User: The binder covers a mostly greasy face of its target, formed by one helix, the edge of a sheet and the loops beside them. The target is a PAS domain-containing protein from Fusobacteriaceae, perhaps only one domain of it, and the binder is a 91-residue minibinder.

Target sequence: METGFLDKNMLDFIKNILDIDLSKDLIFIKNNNFEYSYVNSVFCDMFNLKIEDVIGKKDKDIFKDKMAILTCQKSDIKAYDLNYLIHEEEIFSKKFRVLKVKINLGNKRDGLLCFAKLDKDNTI

Starting binder sequence: MSKTEKIVKKIEELLEAIENGEDVDLEKSLKDFDDSEKKVILLVLSIGLMNSENISPKNKKKVVKKISKIAPLIGALFQEYVEEEEEEEKQ

The predicted pose of the binder on its target:
């Protein structure tokens, strides 16, 4: 069952992605320089950003909370090292359950595909 | 067979067929799966397409277009990357 592409990390991703709502949860992709190459409308709406101000930028160019920036950077590096990460992150006093998976973005370039679901305890 | 095992088997079947150059009918292949299962299969299949060294950029683009007909939000994640890869191959 664990051969090639469908290794242990991808099997774990399959089990966890079932809880993600593609229309209501944050979805974003960062390239191998940790610059945003994709964000969905939920991301832009939640952080009050325009897509043209996000694409090509790093977290430090978009956000001012230094602790959140460092937290995201550490987890991005960890996700690259492990090829897959599931954990909780706190950004702007909101807790997210976050899934990150390393993917190929074409021409052998690596990137991170990320999903983040806002914890219901933080939505009231 | 568990829900996860059915999903995994279908992903392996589809990816192998695409790598072998087969013209896969995704709607027919996924008819027995619910919407959440289709989401997972198509998302993981898309990741597999991007990671594969055995699928041409043109064919990746064709398959992503088929994925978009069933799951537009999943297709949107990969469309620019497959278009860029195909354009770079032409240069």
């Amino acid at each position: 069952m664990e051969t090639g592409f469908l290794d242990k990390n991808m099997l774990d991703f399959i089990k966890n992605i079932l809880d993600i709502d593609l229309s209501k949860d944050l979805i974003f992709i960062k390239n191998n320089n940790f610059e945003y190459s994709y964000v969905n409308s939920v991301f832009c709406d939640m952080f009050n950003l325009k897509i043209e101000d996000v694409i090509g930028k790093k977290d430090k160019d978009i956000f001012k909370d230094k602790m959140a920036i460092l937290t995201c950077q550490k987890s991005d590096i960890k996700a690259y090292d492990l090829n897959y990460l599931i954990h909780e992150e706190e950004i702007f006093s909101k807790k997210f359950r976050v899934l990150k998976v390393k993917i190929n973005l074409g021409n052998k370039r690596d990137g991170l595909l990320c999903f983040a679901k806002l914890d219901k305890d933080n939505t009231i | 067979m568990s829900k996860t095992e059915k999903i995994v088997k279908k992903i392996e079947e589809l990816l192998e067929a695409i790598e072998n150059g087969e013209d896969v009918d995704l709607e027919k292949s996924l008819k027995d799966f619910d919407d959440s299962e289709k989401k997972v299969i198509l998302l993981v299949l898309s990741i597999g397409l991007m990671n594969s060294e055995n699928i041409s950029p043109k064919n990746k683009k064709k398959v992503v277009k088929k994925i978009s007909k069933i799951a537009p939000l999943i297709g949107a994640l990969f469309q620019e990357y497959v278009e860029e890869e195909e354009e770079e191959e032409k240069q």

What holds the two together?

Model: Structures and outcomes here are all computed; nothing has been measured at the bench. In the model, binder helices 1, 3 and 5 do the work. Helix 1 lies along the target's L6, L11 and K15. Helix 3 sets V40, L43, V44 and I47 against the target's F5, F13, I17 and L18, with N51 hydrogen-bonding to the backbone of N104. Helix 5 runs from L73, near the target's L22, past L77 and Y81 to E84 and E88, which pair with R109. A variant replaces the working design only if it outperforms it.

User: Start in helix 3. I47 touches the target's F5, F13, I103 and L113. What does I47T do?

Model: It underperforms the working design by a wide margin in silico. T47 keeps only I103, losing F5, F13 and L113. Threonine is smaller and more polar than isoleucine, which probably suits this greasy pocket poorly.

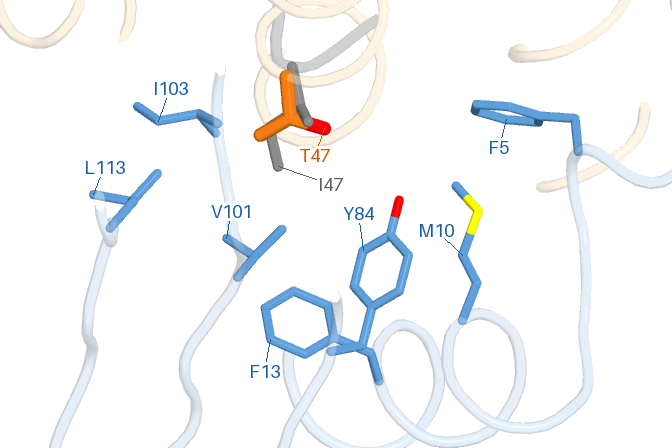
Close-up of I47T, with the old side chain in gray, the new one in orange and target residues including F5, F13, I103 and L113 in blue. Dashes in these pictures mark polar contacts in a single prediction; only those that persist from model to model count as bonds in the text.

User: Now a pair: L43W in helix 3, where leucine meets the target's F13, I17 and F115, and L73Y in helix 5, where leucine meets L22 and S23.

Model: Together they underperform in silico, again by a lot. W43 touches the target's L18, I27 and F115 but gives up F13 and I17, while Y73 has no lasting contact. Tryptophan's bulk may be hard to fit here, though the pair can't say which substitution costs more.

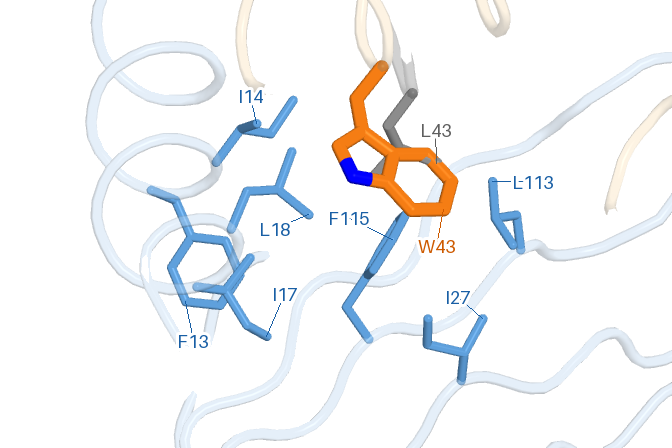
Close-up of L43W, with target residues including F13, I17, L18, I27 and F115.

User: What about G48A with N51Q, both in helix 3? G48 hardly meets the target, while the N51 side chain hydrogen-bonds to the backbone of N104.

Model: This variant falls far short of the working design in silico. A48 now rests on the target's F5, and Q51 bonds to the backbone of K102 instead of N104. Glutamine carries the same amide on a longer chain, so the extra length may be what shifts the bond. The two substitutions remain unseparated.

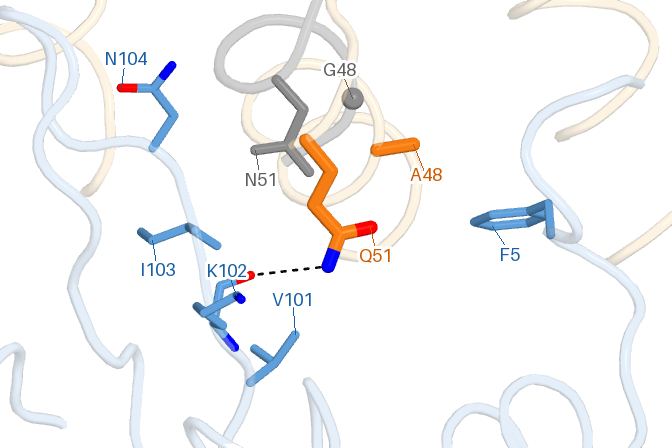
Close-up of N51Q and G48A, with the target's F5, V101, K102, I103 and N104.

User: Near the end of helix 5, E88 hydrogen-bonds to the target's N107 and forms a salt bridge with R109. How does E88H fare?

Model: It runs about level with the working design in silico, so it isn't carried forward. H88 keeps N107 but loses the salt bridge. The binder's E84 still pairs with R109, which may be why the loss costs so little.

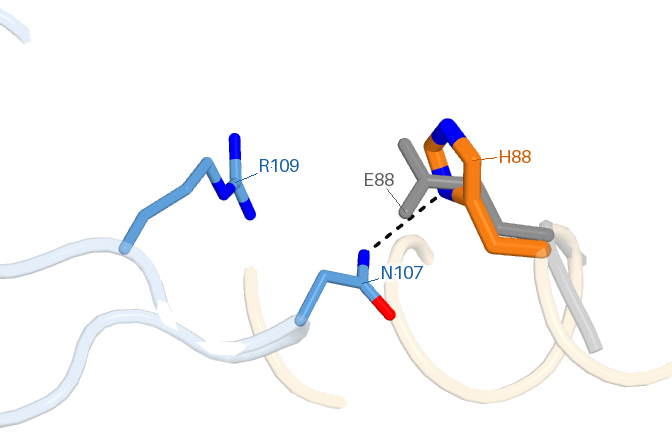
Close-up of E88H, with the target's N107 and R109.

User: Then take E84K and E88Q together, changing both acids that face R109.

Model: The double variant underperforms in silico. Q88 holds on to the target's N107, but K84 has no steady contact, and both salt bridges to R109 are gone. Lysine and arginine are both positively charged, so a likely reason is lost attraction at R109. The separate shares of the two substitutions are unknown.

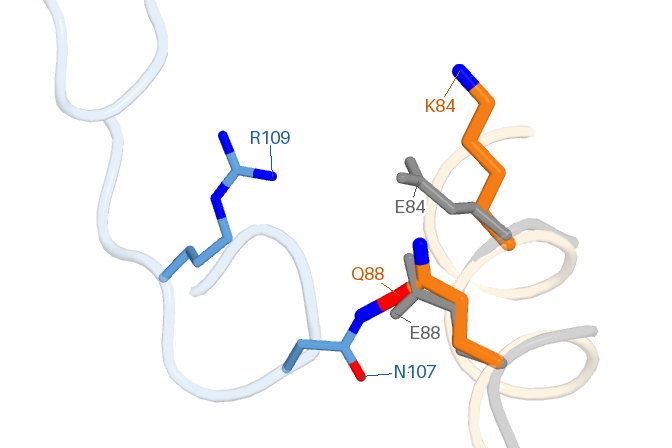
Close-up of E88Q and E84K, with the target's N107 and R109.

User: E85, also in helix 5, sits against the target's G106, and E53 is in a loop away from the interface. What of E53R with E85L?

Model: That pair underperforms in silico too. R53 still finds no steady partner, and L85 stays against G106 just as the glutamate did. Elsewhere, the binder's L43 loses F13 and M50 loses L105. The contacts give no clear reason, and neither substitution can be blamed alone.

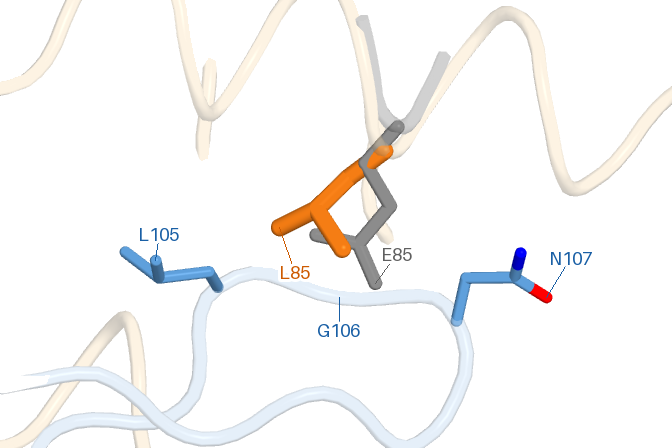
Close-up of E85L, with the target's L105, G106 and N107.

User: In the middle of helix 5, L77 touches the target's I27 and Y38. What happens with L77Q?

Model: It underperforms by a wide margin in silico. The model finds no placement it trusts, so there are no new contacts to read. Glutamine is polar, and probably a poor match for the greasy surroundings leucine occupied.

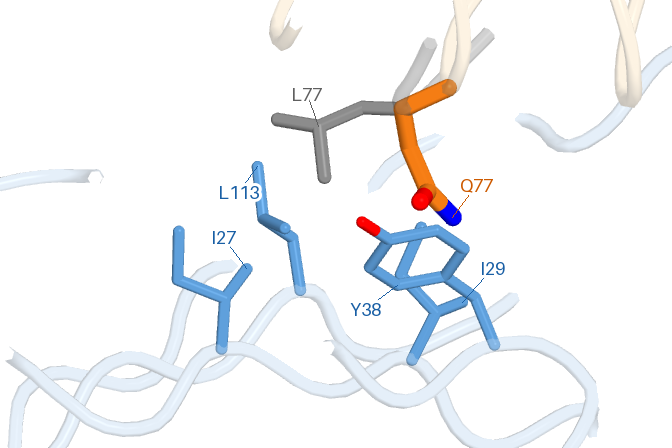
Close-up of L77Q, the variant laid onto the earlier design's pose, with the target's I27, I29, Y38 and L113.

User: One turn on, Y81 packs against the target's I29, S37 and L105 and hydrogen-bonds to S37. Try Y81K.

Model: In silico, it ends up far behind the working design, and the predicted pose is too uncertain to interpret. Lysine has a charge but no aromatic ring, so it probably can't replace tyrosine's broad packing.

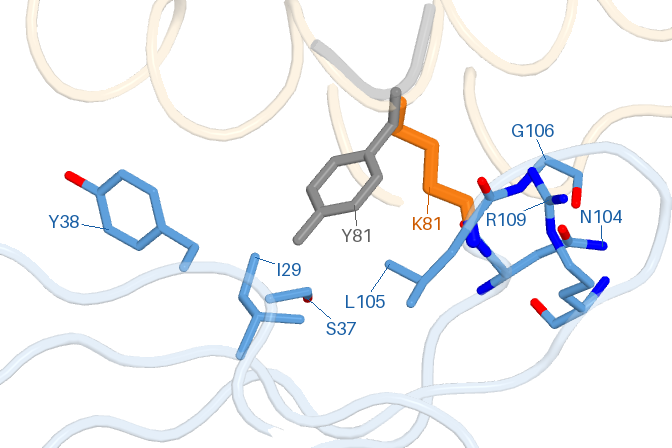
Close-up of Y81K, the variant laid onto the earlier design's pose, with target residues including I29, S37, Y38 and L105.

User: Next come E12Y in helix 1, where glutamate touches the target's L6, and N51M in helix 3.

Model: The combination underperforms heavily in silico, without a dependable pose. Methionine's side chain can't make the amide hydrogen bond that N51 made to the backbone of N104, which may matter. What E12Y contributes can't be told from this pair.

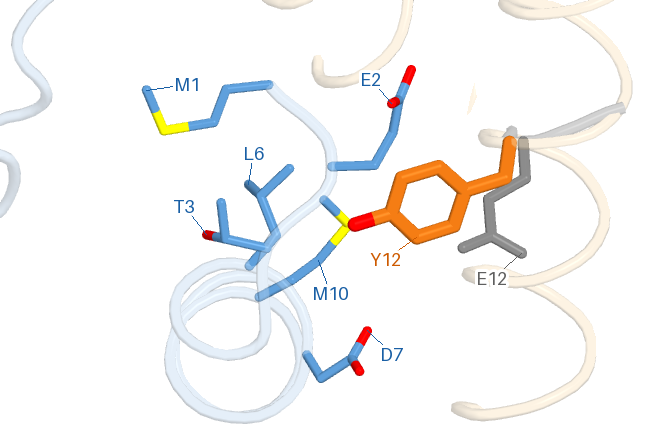
Close-up of E12Y, with target residues including M1, L6, D7 and M10.

User: L73 meets the target's L22 and S23 at the start of helix 5. What if it is cut back, as L73A?

Model: L73A underperforms in silico, though less severely than the variants that fell far behind. A73 has no lasting contact with the target. Alanine is probably too short to fill leucine's place beside L22.

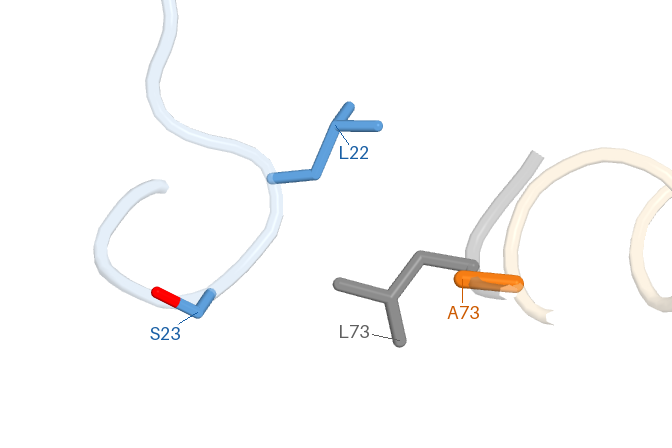
Close-up of L73A, with the target's L22 and S23.

User: And N51V on its own, replacing the side chain that bonds to the backbone of N104?

Model: It underperforms by a wide margin in silico, and this time no second substitution clouds the result. The model offers no trustworthy pose. Valine's side chain can't hydrogen-bond, so losing the link to N104 is the likeliest reason.

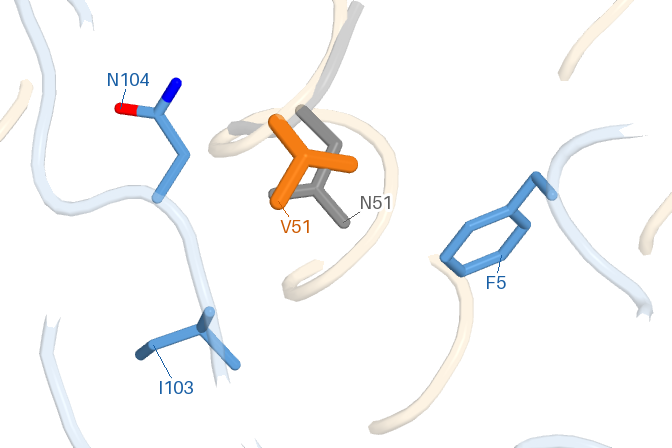
Close-up of N51V, the variant laid onto the earlier design's pose, with the target's F5, I103 and N104.

User: Back at I47, what about a gentler trim, I47V?

Model: I47V underperforms in silico, but by less than I47T. V47 keeps the target's I103 and loses F5, F13 and L113, as threonine did. Valine stays greasy but is smaller, which suggests that size counts here as well as polarity.

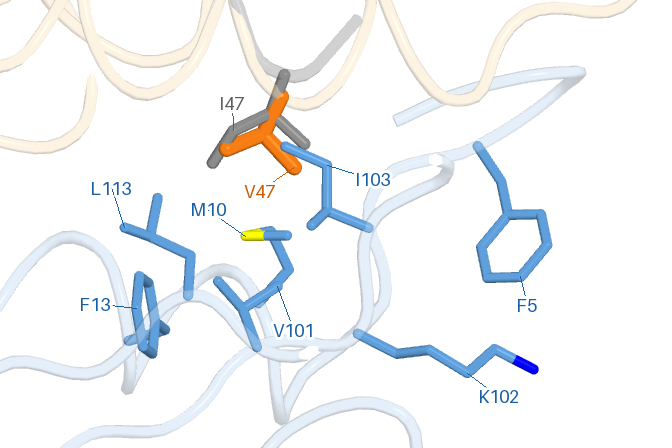
Close-up of I47V, with target residues including F5, F13, I103 and L113.

User: Two helix 5 positions change at once in L73V with L77Y. Where does that land?

Model: Far below the working design in silico, with no reliable pose to examine. Valine is smaller than leucine, while tyrosine is bulkier and partly polar, so either could disturb the packing near the target's L22, I27 and Y38. The pair doesn't show which does.

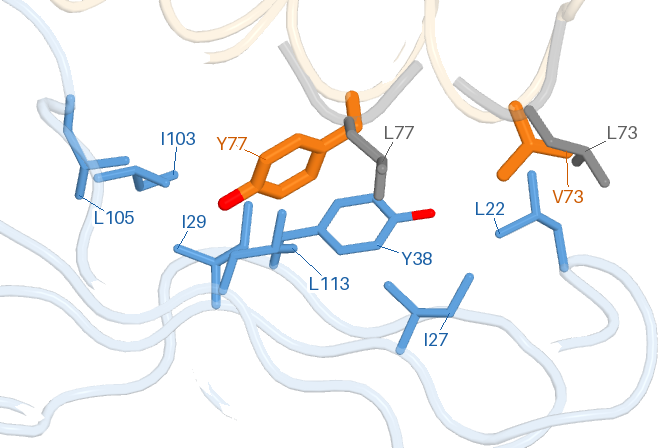
Close-up of L77Y and L73V, the variant laid onto the earlier design's pose, with target residues including L22, I27 and Y38.

User: E85 again, with a small polar side chain this time: E85T?

Model: It underperforms in silico. T85 loses the target's G106, and the neighboring E88 loses both its hydrogen bond to N107 and its salt bridge with R109. Threonine is probably too short to cover this edge.

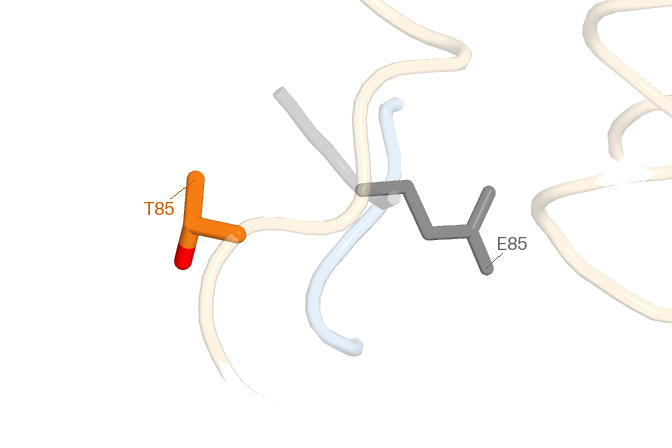
Close-up of E85T, the old binder laid onto the new pose, with no target residue close enough to be drawn.

User: Now V44I with L77F. V44, in helix 3, touches the target's F5, M10, F13 and I14.

Model: The pair underperforms by a lot in silico, even though the new side chains have plenty of contacts. I44 reaches I17 but leaves M10; F77 trades I27 for I29 and L113. Elsewhere, the binder's L43 loses F13 and L73 loses L22. Added bulk may be disturbing the packing, but which substitution matters more is open.

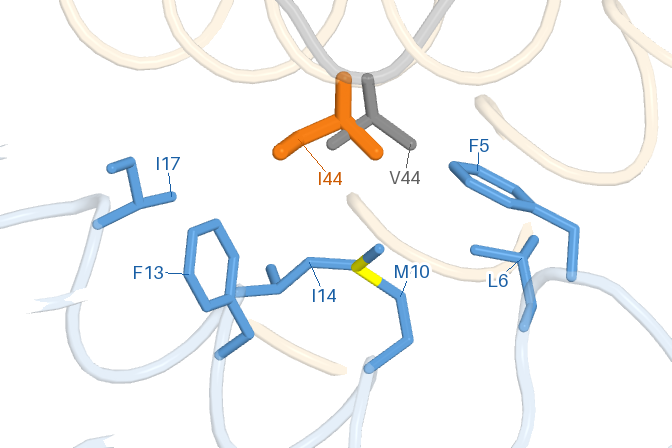
Close-up of V44I, with target residues including F5, M10, F13, I14 and I17.

User: Y81L keeps that position greasy but drops the ring and hydroxyl. Does it hold up?

Model: No, it underperforms by a wide margin in silico. L81 keeps the target's L105 but loses I29 and S37, including the hydrogen bond. Leucine has neither the aromatic surface nor the hydroxyl, and one or both probably matter.

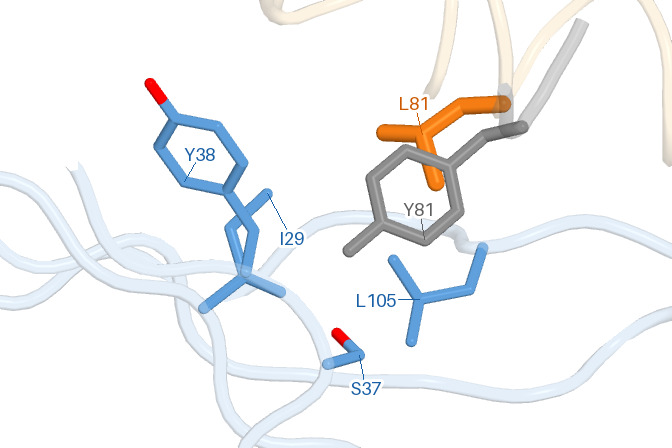
Close-up of Y81L, with the target's I29, S37, Y38 and L105.

User: Consider I11V, in helix 1 against the target's L6, together with E85M in helix 5.

Model: This variant outperforms the working design in silico and replaces it. M85 keeps G106 and adds L105, while V11 has only a faint hold on L6 and M10. Methionine's long, greasy side chain plausibly suits L105, which L85 didn't reach. Still, the gain belongs to the pair, not to either substitution alone.

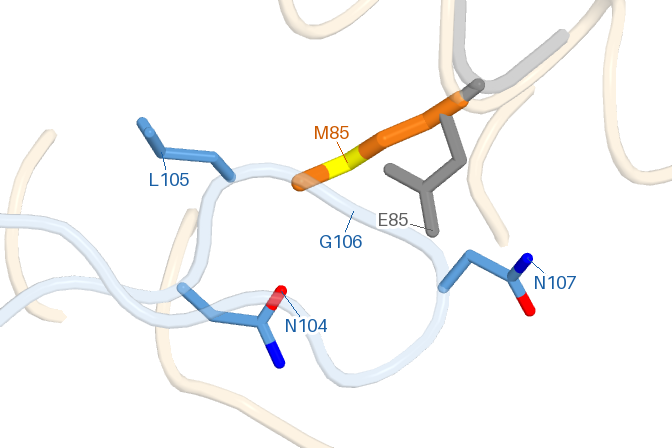
Close-up of E85M, with the target's N104, L105, G106 and N107.

User: With V11 and M85 in place, what does L77I do?

Model: It outperforms in silico and becomes the new working design. I77 touches the same target residues as L77 did, I27 and Y38. Nearby, the binder's Y81 gains Y38 and L15 gains F5. Isoleucine is the same size as leucine but differently branched, so a better fit is possible, though the contacts don't prove it.

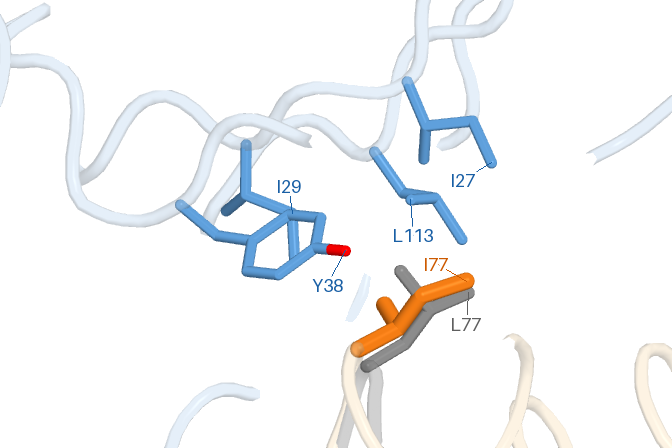
Close-up of L77I, with the target's I27, I29, Y38 and L113.

User: On that design, try K39Y with N51V. K39 touches the target's L22 and hydrogen-bonds to the backbone of I20.

Model: The pair underperforms by a wide margin in silico. Y39 keeps L22 but loses the bond to I20, and V51 packs against F5 without the bond to N104. N51V fell just as far by itself, so losing that polar link probably matters again; the effect of K39Y stays unknown.

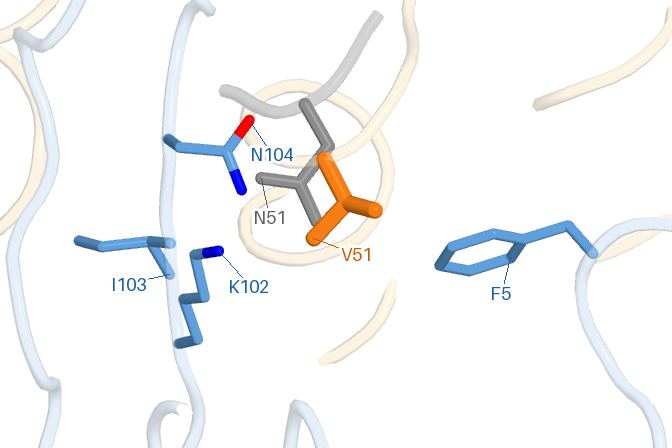
Close-up of N51V, with the target's F5, K102, I103 and N104.

User: Which design comes out on top?

Model: The one carrying I11V, E85M and L77I, which outperforms the starting design in silico.

Final binder sequence: MSKTEKIVKKVEELLEAIENGEDVDLEKSLKDFDDSEKKVILLVLSIGLMNSENISPKNKKKVVKKISKIAPLIGAIFQEYVEEMEEEEKQ

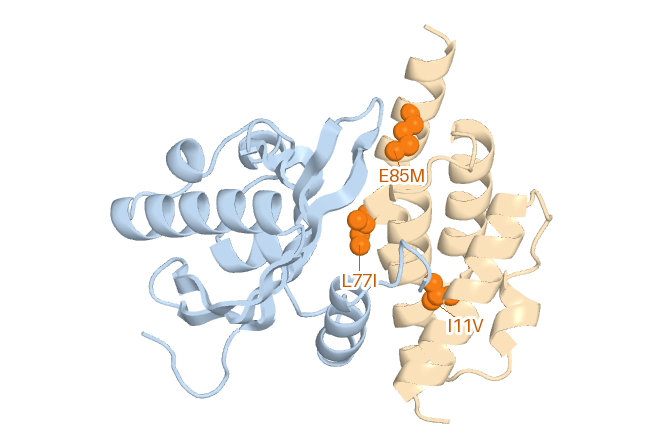
The whole final complex, target in pale blue and binder in pale orange, with the side chains that differ from the start as orange spheres.

User: So what does this target want from a binder?

Model: The predictions favor a greasy core with a few well-placed polar contacts. At 47, keep isoleucine against the target's F5, F13 and L113, since both smaller side chains underperform. At 77, isoleucine does best and glutamine fails; the aromatic versions also fall far behind, but only alongside other substitutions. At 73, leucine covers L22 better than alanine does. L43 and V44 are best left alone for now, as their bulkier replacements were tried only in pairs.

Position 51 calls for asparagine, which reaches the backbone of N104: valine fails alone, and glutamine and methionine fail in pairs. Position 81 calls for tyrosine, with its ring and its hydrogen bond to S37; neither lysine nor leucine stands in for it.

Facing R109, keep at least one acid. Histidine at 88 is tolerated while E84 remains, but changing both acids is unfavorable. At 85, methionine looks promising beside L105 and G106, though it was tested only with I11V; threonine is a poor choice. Above all, avoid trimming the core, burying polar groups without partners, or assuming that more bulk means a better fit. Whether any of these designs truly binds remains unknown.